Client: The target is the cyclin-dependent kinases regulatory subunit from Basidiomycota.

Its sequence is: MSKEEAPNEPTYEDYVERIQYSDKYNDDEWEYRHVILPKKMLKLLPEDYFDPAEPGVLRILSVEEWRQLGITQSMGWEHYEVHAPEPHILLFRREKDFLEKYQALVEAQHKQAEASAPAHAQTNGNK

The starting nanobody is: QVQLQESGGGLVQAGGSLRLSCTTSGRTSSLKAVSWFRQAPGEEREFVGAILVSSGSTYYADSVKGRFTISRDNAKNTFYLQMNSLKTEDTAVYYCAASDYIDDIVYEIFYIYWGQGTQVTVSS

Co-folded model of the target and the binder:
């Protein structure tokens, strides 16, 4: 029967798979990235994610909010600026030394543990 | 929630080849990256390479680039590390690990799930 599966009704998960993540760029203090949502995805977002003063423009989202919408970037990122001409593009920044600091902490903990035998067991998701 | 099991380690002569497998099971739908790390005796654990689950894009440490290849089986529950032109410096315990993030895949701190490791020994 159908030559194509429901071509006019992509699921929310189909849109999440189409999210695009730019390369990172930096200045002296911050690294930056922008995340490009499919334009049609905006129509599926909760109304309270939008700036009441500017129709169709997203407000600054919390970490919980942009993760919940499907953005899967690592830790330390914050949505810091609204890009009103292209509202489907979210602008993110992270302190330039965030990963360096966090990795140094983990490495210090590993050196302490290596004084006894290192072990890697299945993690139960506890962090 | 997610279990990783490495296999395929062993003893091999320098210049030889070996293929490691990492089988994933459990709640694997959230996984975004699968990576290989290794730890030589007395050294820190280091990134070897990764594959992004959705795109199939692969990334490698400079020390193994051109010699190692990561791939995935058609059933999408097993990931492979093909190691060619092995050197004695490749001797290590090799771990597979999995992450829920699409980026920063070289940093072990973002990997939640780990296998128990498999020994690779390259003799001269």
């Amino acid at each position: 029967m159908s030559k194509e599966e429901a071509p006019n009704e992509p699921t929310y998960e189909d849109y999440v798979e189409r999210i695009q993540y730019s390369d990172k760029y930096n200045d002296d203090e911050w690294e930056y990235r922008h995340v490009i949502l499919p334009k049609k995805m905006l129509k599926l977002l909760p109304e309270d994610y939008f700036d009441p003063a500017e129709p169709g423009v997203l407000r600054i989202l919390s970490v919980e909010e942009w993760r919940q919408l499907g953005i899967t970037q690592s830790m330390g990122w914050e949505h810091y600026e609204v890009h009103a001409p292209e509202p489907h593009i979210l602008l993110f920044r992270r302190e330039k030394d965030f990963l360096e600091k966090y990795q140094a902490l983990v490495e210090a903990q590993h050196k302490q543990a290596e004084a006894s035998a290192p072990a890697h067991a299945q993690t139960n998701g506890n962090k | 929630q997610v279990q990783l099991q490495e296999s395929g380690g062993g003893l091999v002569q320098a210049g030889g080849s070996l293929r490691l497998s990492c089988t994933t099971s459990g709640r694997t739908s959230s996984l975004k990256a699968v990576s290989w790390f290794r730890q030589a005796p007395g050294e820190e654990r280091e990134f070897v390479g990764a594959i992004l689950v959705s795109s199939g894009s692969t990334y490698y440490a400079d020390s193994v680039k051109g010699r190692f290849t990561i791939s995935r089986d058609n059933a999408k529950n097993t990931f492979y590390l093909q190691m060619n032109s092995l050197k004695t410096e490749d001797t290590a315990v090799y771990y597979c690990a999995a992450s829920d993030y699409i980026d920063d895949i070289v940093y072990e701190i973002f990997y939640i799930y780990w296998g128990q490791g498999t020994q690779v020994t390259v003799s001269s």

Where does it sit?

Consultant: Mainly through CDR3, it lies against the target's Thr72 to Met75 loop, the basic strand residues Lys24, Arg33 and Arg94, and the helix carrying Leu99, Tyr102 and Gln103. All structures and shifts in binding here are computed rather than measured.

Client: The first step is Phe110Ile in CDR3, where the ring rests against target Ser74, Met75, Leu99 and Tyr102. What happens?

Consultant: Predicted binding is much weaker, and no reliable pose emerges. A smaller, branched side chain probably cannot cover this largely hydrophobic patch as the ring does.

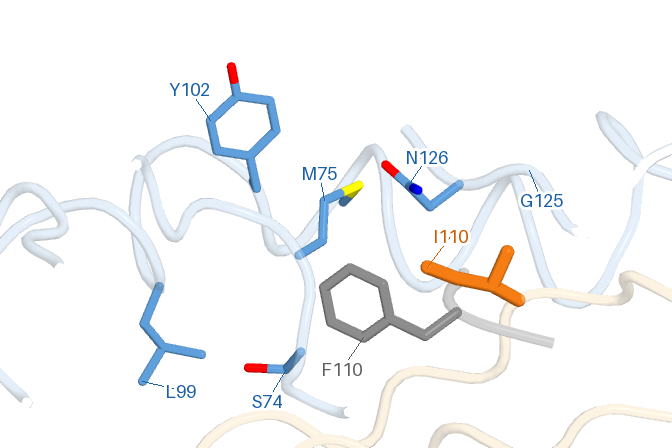
Phe110Ile is shown near target Met75, Leu99 and Tyr102, with the old side chain gray, the new one orange and target residues blue. Each close-up shows one of several predicted models, with close polar atoms joined by dashes; only those that persist from model to model count as bonds in the text.

Client: What about Asp100Asn in CDR3? The aspartate only grazes target Thr72.

Consultant: Predicted binding is stronger, making this the running best. Asparagine also just grazes Thr72, but the pose shifts and binder Tyr101 reaches target Met75. Removing the charge may help the loop settle.

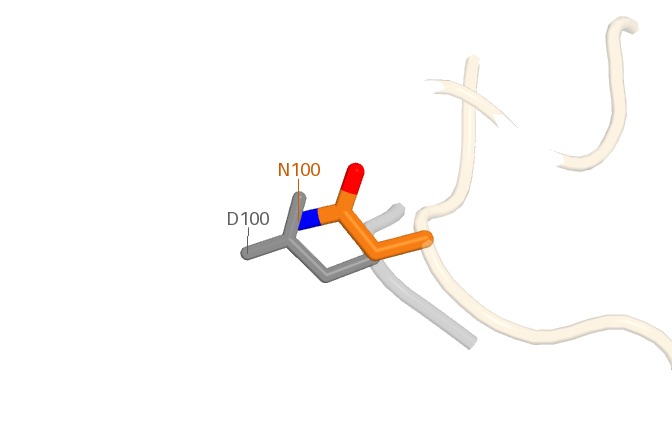
Asp100Asn is shown with no target residue close enough to draw.

Client: Binder Asp103 forms a salt bridge with target Arg33, touches Gln73 and hydrogen-bonds to Ser74, including its backbone. How does Asp103Glu fare?

Consultant: It gives far weaker predicted binding, with no dependable placement. The charge is unchanged, so the extra methylene probably pushes the carboxylate out of register with its partners.

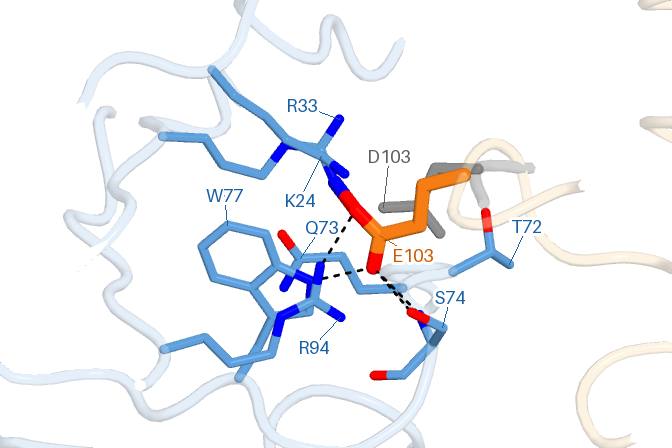
Asp103Glu is shown with target Arg33, Gln73, Ser74 and Trp77.

Client: And Tyr101Thr? That binder tyrosine lies against target Gln73, Ser74 and Met75.

Consultant: Binding is predicted to be much weaker, and the pose is uncertain. Threonine keeps a hydroxyl but probably lacks the breadth to cover this stretch of loop.

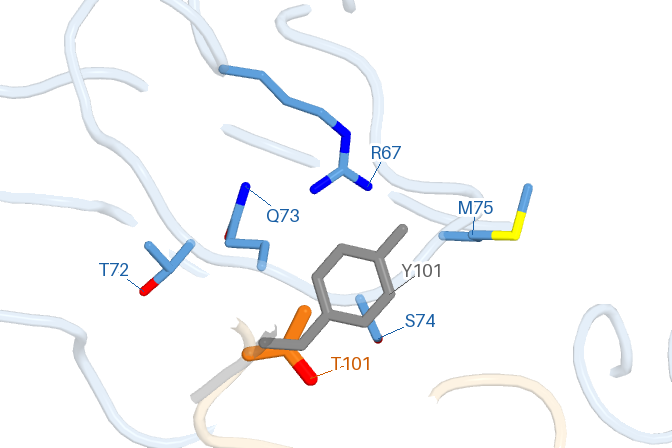
Tyr101Thr is shown beside target Gln73, Ser74 and Met75.

Client: In CDR1, Lys32 touches target Thr72. What does Lys32Arg do?

Consultant: It strengthens predicted binding and joins Asn100 in the running best. Arginine still touches Thr72. Binder Asp103 gains packing against target Arg33 and a hydrogen bond to Trp77, while binder Tyr101 loses target Met75. The benefit may therefore be indirect, through better seating of Asp103.

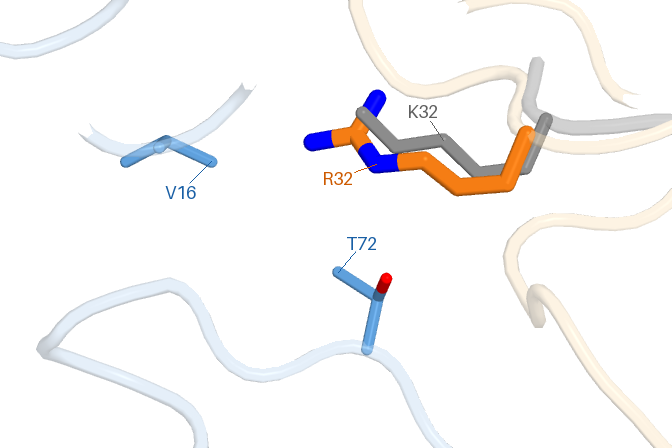
Lys32Arg is shown with target Val16 and Thr72.

Client: What of Ile112Ala, at a CDR3 position with no lasting target contact?

Consultant: Predicted binding is essentially unchanged, so the running best keeps isoleucine. Alanine makes no lasting contact either, suggesting that bulk matters little here.

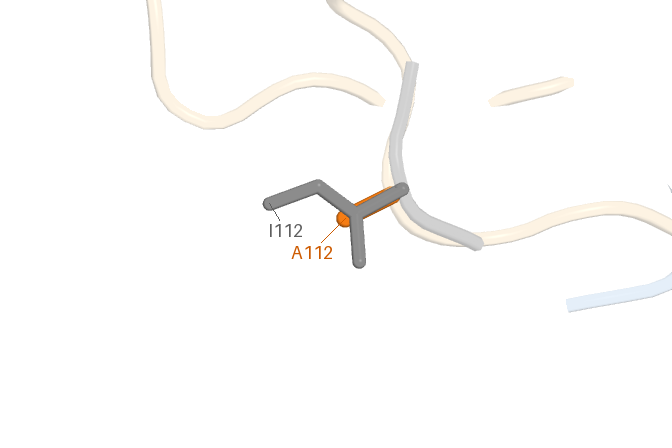
Ile112Ala is shown with no target residue in drawing range.

Client: Binder Asp104 forms salt bridges with target Lys24 and Arg94, hydrogen-bonds to Ser74, and touches Ser74 and Leu99. How about Asp104Asn?

Consultant: Predicted binding becomes far weaker, with no trustworthy pose. Asparagine has nearly the same shape, which points to the negative charge as what those basic residues need.

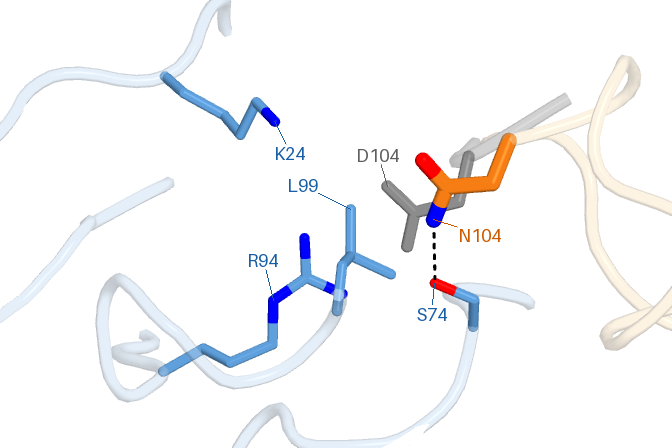
Asp104Asn is shown among target Lys24, Ser74, Arg94 and Leu99.

Client: Asn100Asp restores the binder's starting residue where asparagine skims target Thr72. What follows?

Consultant: Weaker predicted binding, so Asn100 stays. Aspartate skims Thr72 too, and the contacts don't explain the difference, but the preference for asparagine holds with either lysine or arginine at binder position 32.

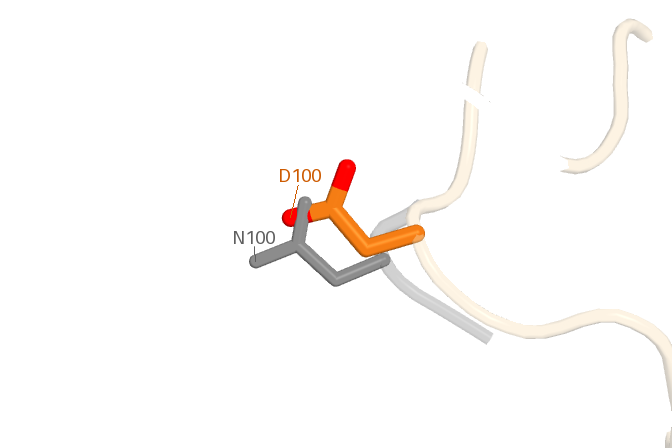
Asn100Asp is shown with no target residue near enough to include.

Client: Binder Ile109 leans on Tyr102 and Gln103 of the target helix. What does Ile109Leu give?

Consultant: The prediction is weaker binding. Leucine touches the same residues, so the difference may lie in how closely isoleucine's branching fits the helix.

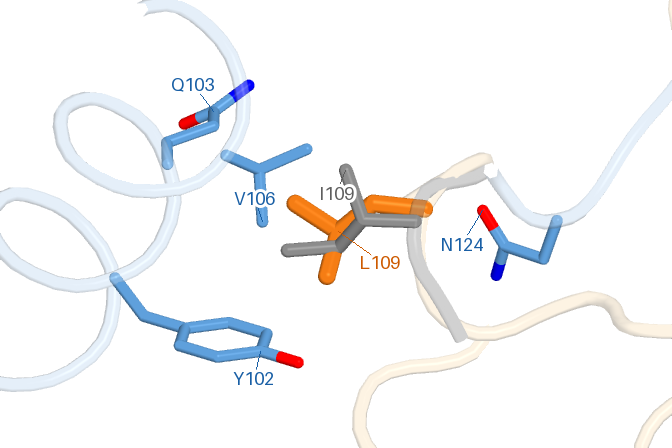
Ile109Leu is shown against target Tyr102, Gln103 and Val106.

Client: Suppose Asp104Pro and Ile109Val come together. The aspartate pairs with target Lys24 and Arg94, and the isoleucine meets Tyr102 and Gln103.

Consultant: Predicted binding is much weaker, and the binder cannot be placed reliably. Proline removes the charge and constrains the backbone, while valine trims a packing side chain. Either could contribute, and this step cannot separate them.

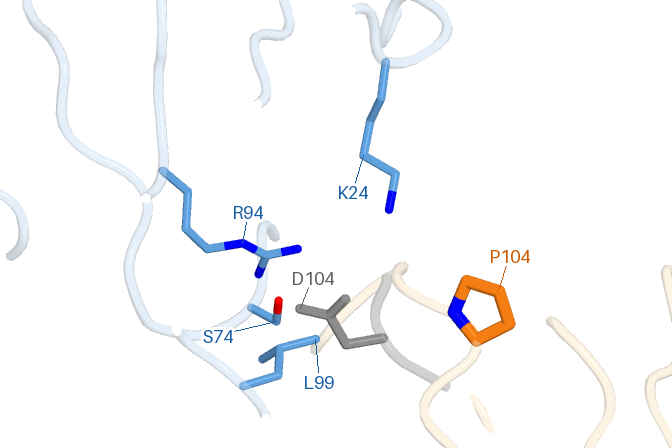
Asp104Pro is shown with target Lys24, Ser74, Arg94 and Leu99.

Client: And Asp104Thr alone, replacing that same partner of target Lys24 and Arg94?

Consultant: Again predicted binding is far weaker, without a credible pose. Like asparagine, threonine can hydrogen-bond, but polarity apparently cannot substitute for charge.

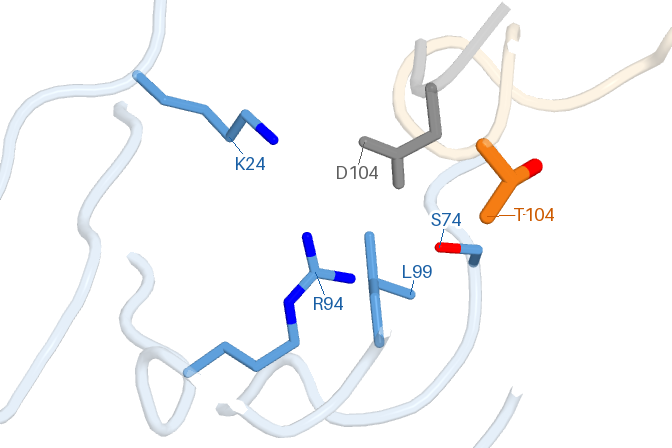
Asp104Thr is shown near target Lys24, Ser74, Arg94 and Leu99.

Client: What about Asp103Leu with Phe110Ile? The aspartate engages target Arg33, Gln73, Ser74 and Trp77, and the ring meets Met75, Leu99 and Tyr102.

Consultant: Together they make predicted binding much weaker and leave the pose unresolved. Phe110Ile was already damaging alone, and leucine cannot make aspartate's polar bonds, though its share of the loss is unknown.

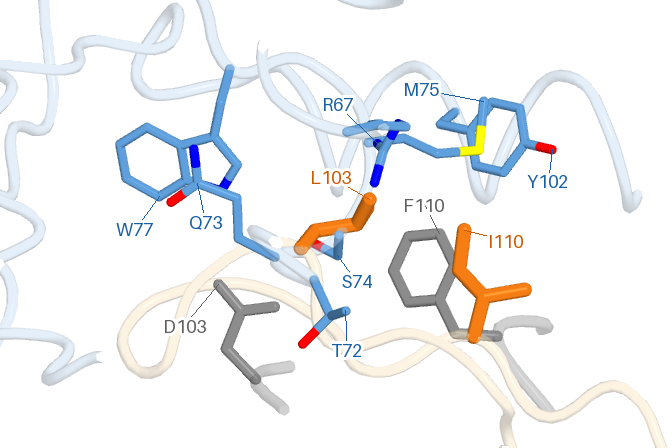
The Asp103Leu and Phe110Ile variant is laid onto the earlier design's pose, near target Ser74, Met75, Trp77 and Tyr102.

Client: Another step pairs Ile102Val with Phe110Tyr. Binder Ile102 touches target Tyr21 and shares a backbone-to-backbone hydrogen bond with Thr72, while the phenylalanine sits on Met75, Leu99 and Tyr102. The result?

Consultant: Predicted binding is weaker. Valine keeps those contacts and adds packing against Thr72, and tyrosine adds target Ser74. Binder Ile109 also reaches target Val106, and binder Trp114 reaches target Gly125. More contacts need not mean a better fit. A partly buried hydroxyl or the lost methyl could be the cost, but neither change is isolated.

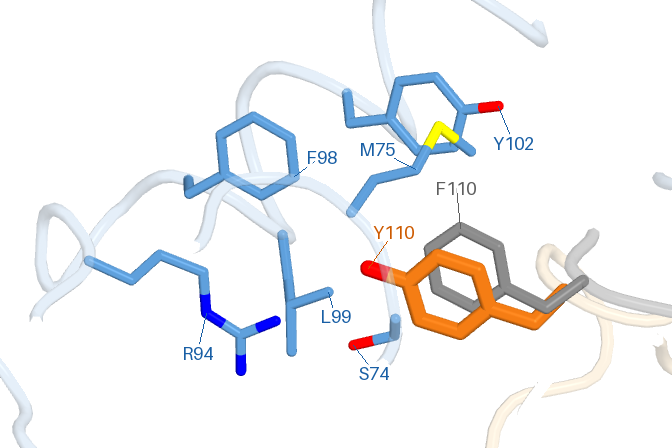
Phe110Tyr is shown with target Ser74, Met75, Leu99 and Tyr102.

Client: How does Arg32Ala compare, given that the binder's arginine rests on target Thr72?

Consultant: It weakens predicted binding. Alanine has no stable target contact, and binder Asp103 loses its hydrogen bond to target Trp77. That bond appeared with arginine, supporting the idea that Arg32 helps position CDR3.

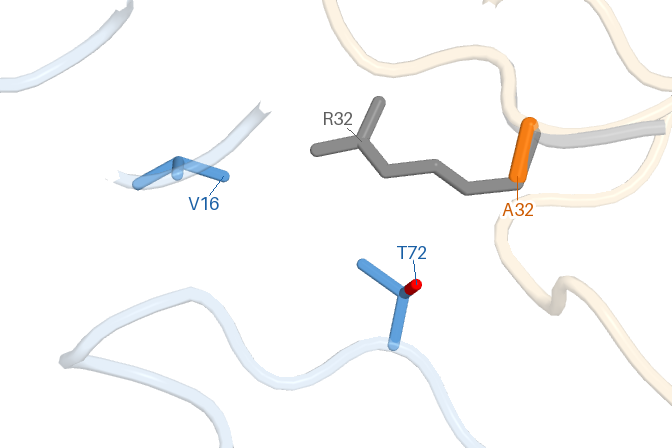
Arg32Ala is shown beside target Val16 and Thr72.

Client: What about Val106Asp with Ile112Ala? Neither of these binder CDR3 residues touches the target consistently.

Consultant: Predicted binding is stronger, and both changes enter the running best. Neither new residue holds a contact, so the interface offers no direct explanation. Since Ile112Ala alone made little difference, Val106Asp is the likelier cause, perhaps through loop shape or longer-range attraction to the target's basic residues.

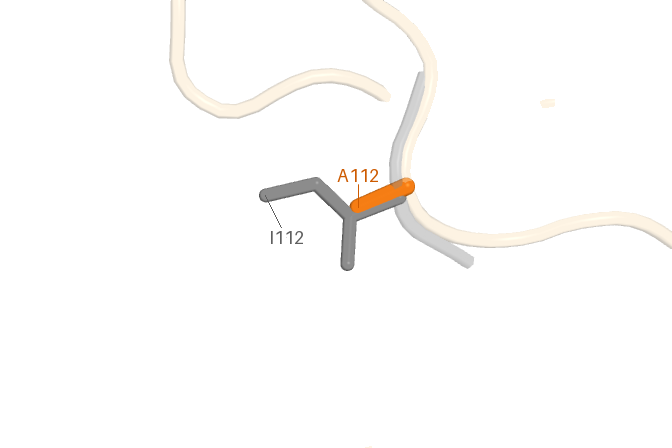
Ile112Ala is shown with no target residue close enough to appear.

Client: Binder Tyr101 now lies against target Gln73 and Ser74. What happens with Tyr101Ala?

Consultant: Much weaker binding is predicted. Alanine keeps Ser74 but loses Gln73. As with threonine, a small side chain seems unable to replace the ring's surface.

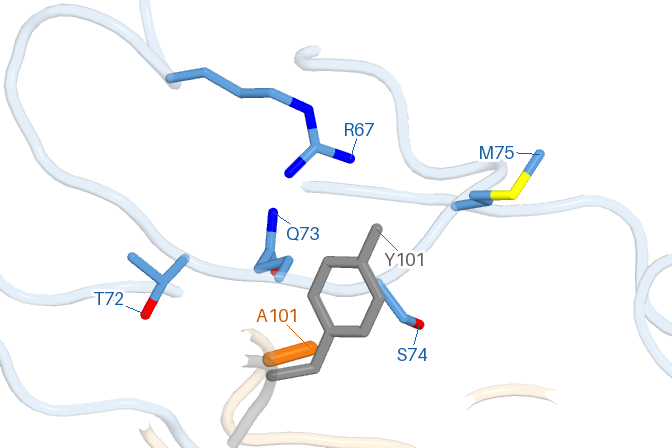
Tyr101Ala is shown near target Gln73, Ser74 and Met75.

Client: And Asp104Trp with Tyr107Glu? The aspartate bridges target Lys24 and Arg94, and the tyrosine touches Leu99 and Gln103.

Consultant: Predicted binding is far weaker, with no convincing pose. Tryptophan puts uncharged bulk beside basic residues, and glutamate puts charge where a ring met the helix. Both are plausible causes.

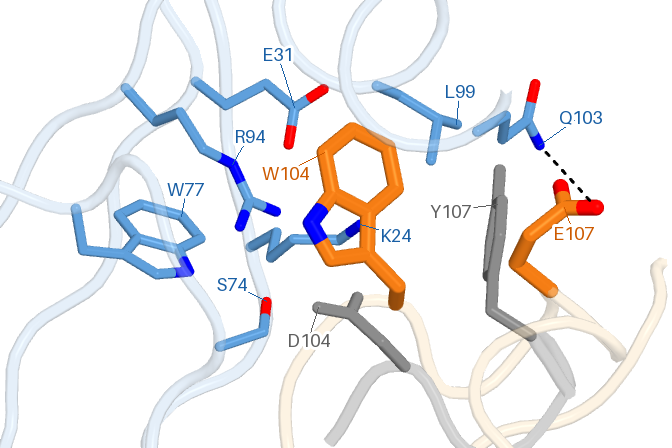
Asp104Trp and Tyr107Glu are shown with target Lys24, Arg94, Leu99 and Gln103.

Client: Which design is best overall?

Consultant: The one carrying Lys32Arg, Asp100Asn, Val106Asp and Ile112Ala. Its predicted binding is much stronger than the starting design's, and its interface is modelled with moderate confidence.

Its sequence is: QVQLQESGGGLVQAGGSLRLSCTTSGRTSSLRAVSWFRQAPGEEREFVGAILVSSGSTYYADSVKGRFTISRDNAKNTFYLQMNSLKTEDTAVYYCAASNYIDDIDYEIFYAYWGQGTQVTVSS

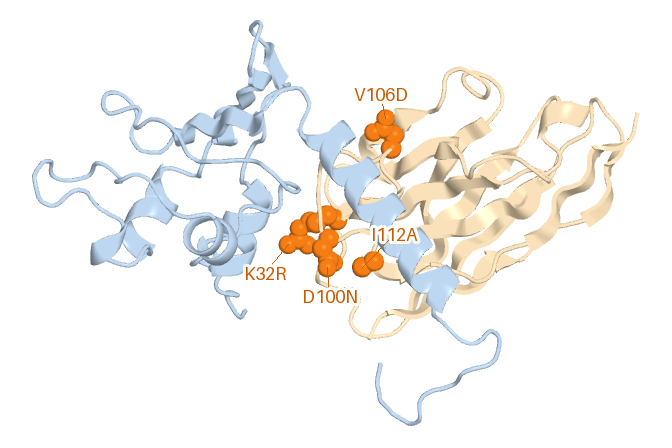
The whole final complex is shown with the target pale blue, the binder pale orange and side chains that differ from the start as orange spheres.

Client: So what does this target want from a binder?

Consultant: The predictions favor an acidic CDR3 center flanked by aromatic rings. Binder position 103 wants aspartate's short reach toward target Arg33, Ser74 and Trp77, and position 104 wants its charge beside target Lys24 and Arg94. Binder Tyr101 covers the target loop, while Phe110 spans loop and helix. Isoleucine is preferred to leucine at binder position 109. Binder Ile102 and Tyr107 add packing, though neither is tested alone.

Around that core, the predictions favor arginine at binder position 32, asparagine at 100 and probably aspartate at 106, while 112 tolerates alanine. They argue against lengthening Asp103, neutralizing Asp104 or replacing the rings at 101 and 110 with smaller side chains, even when the change looks conservative.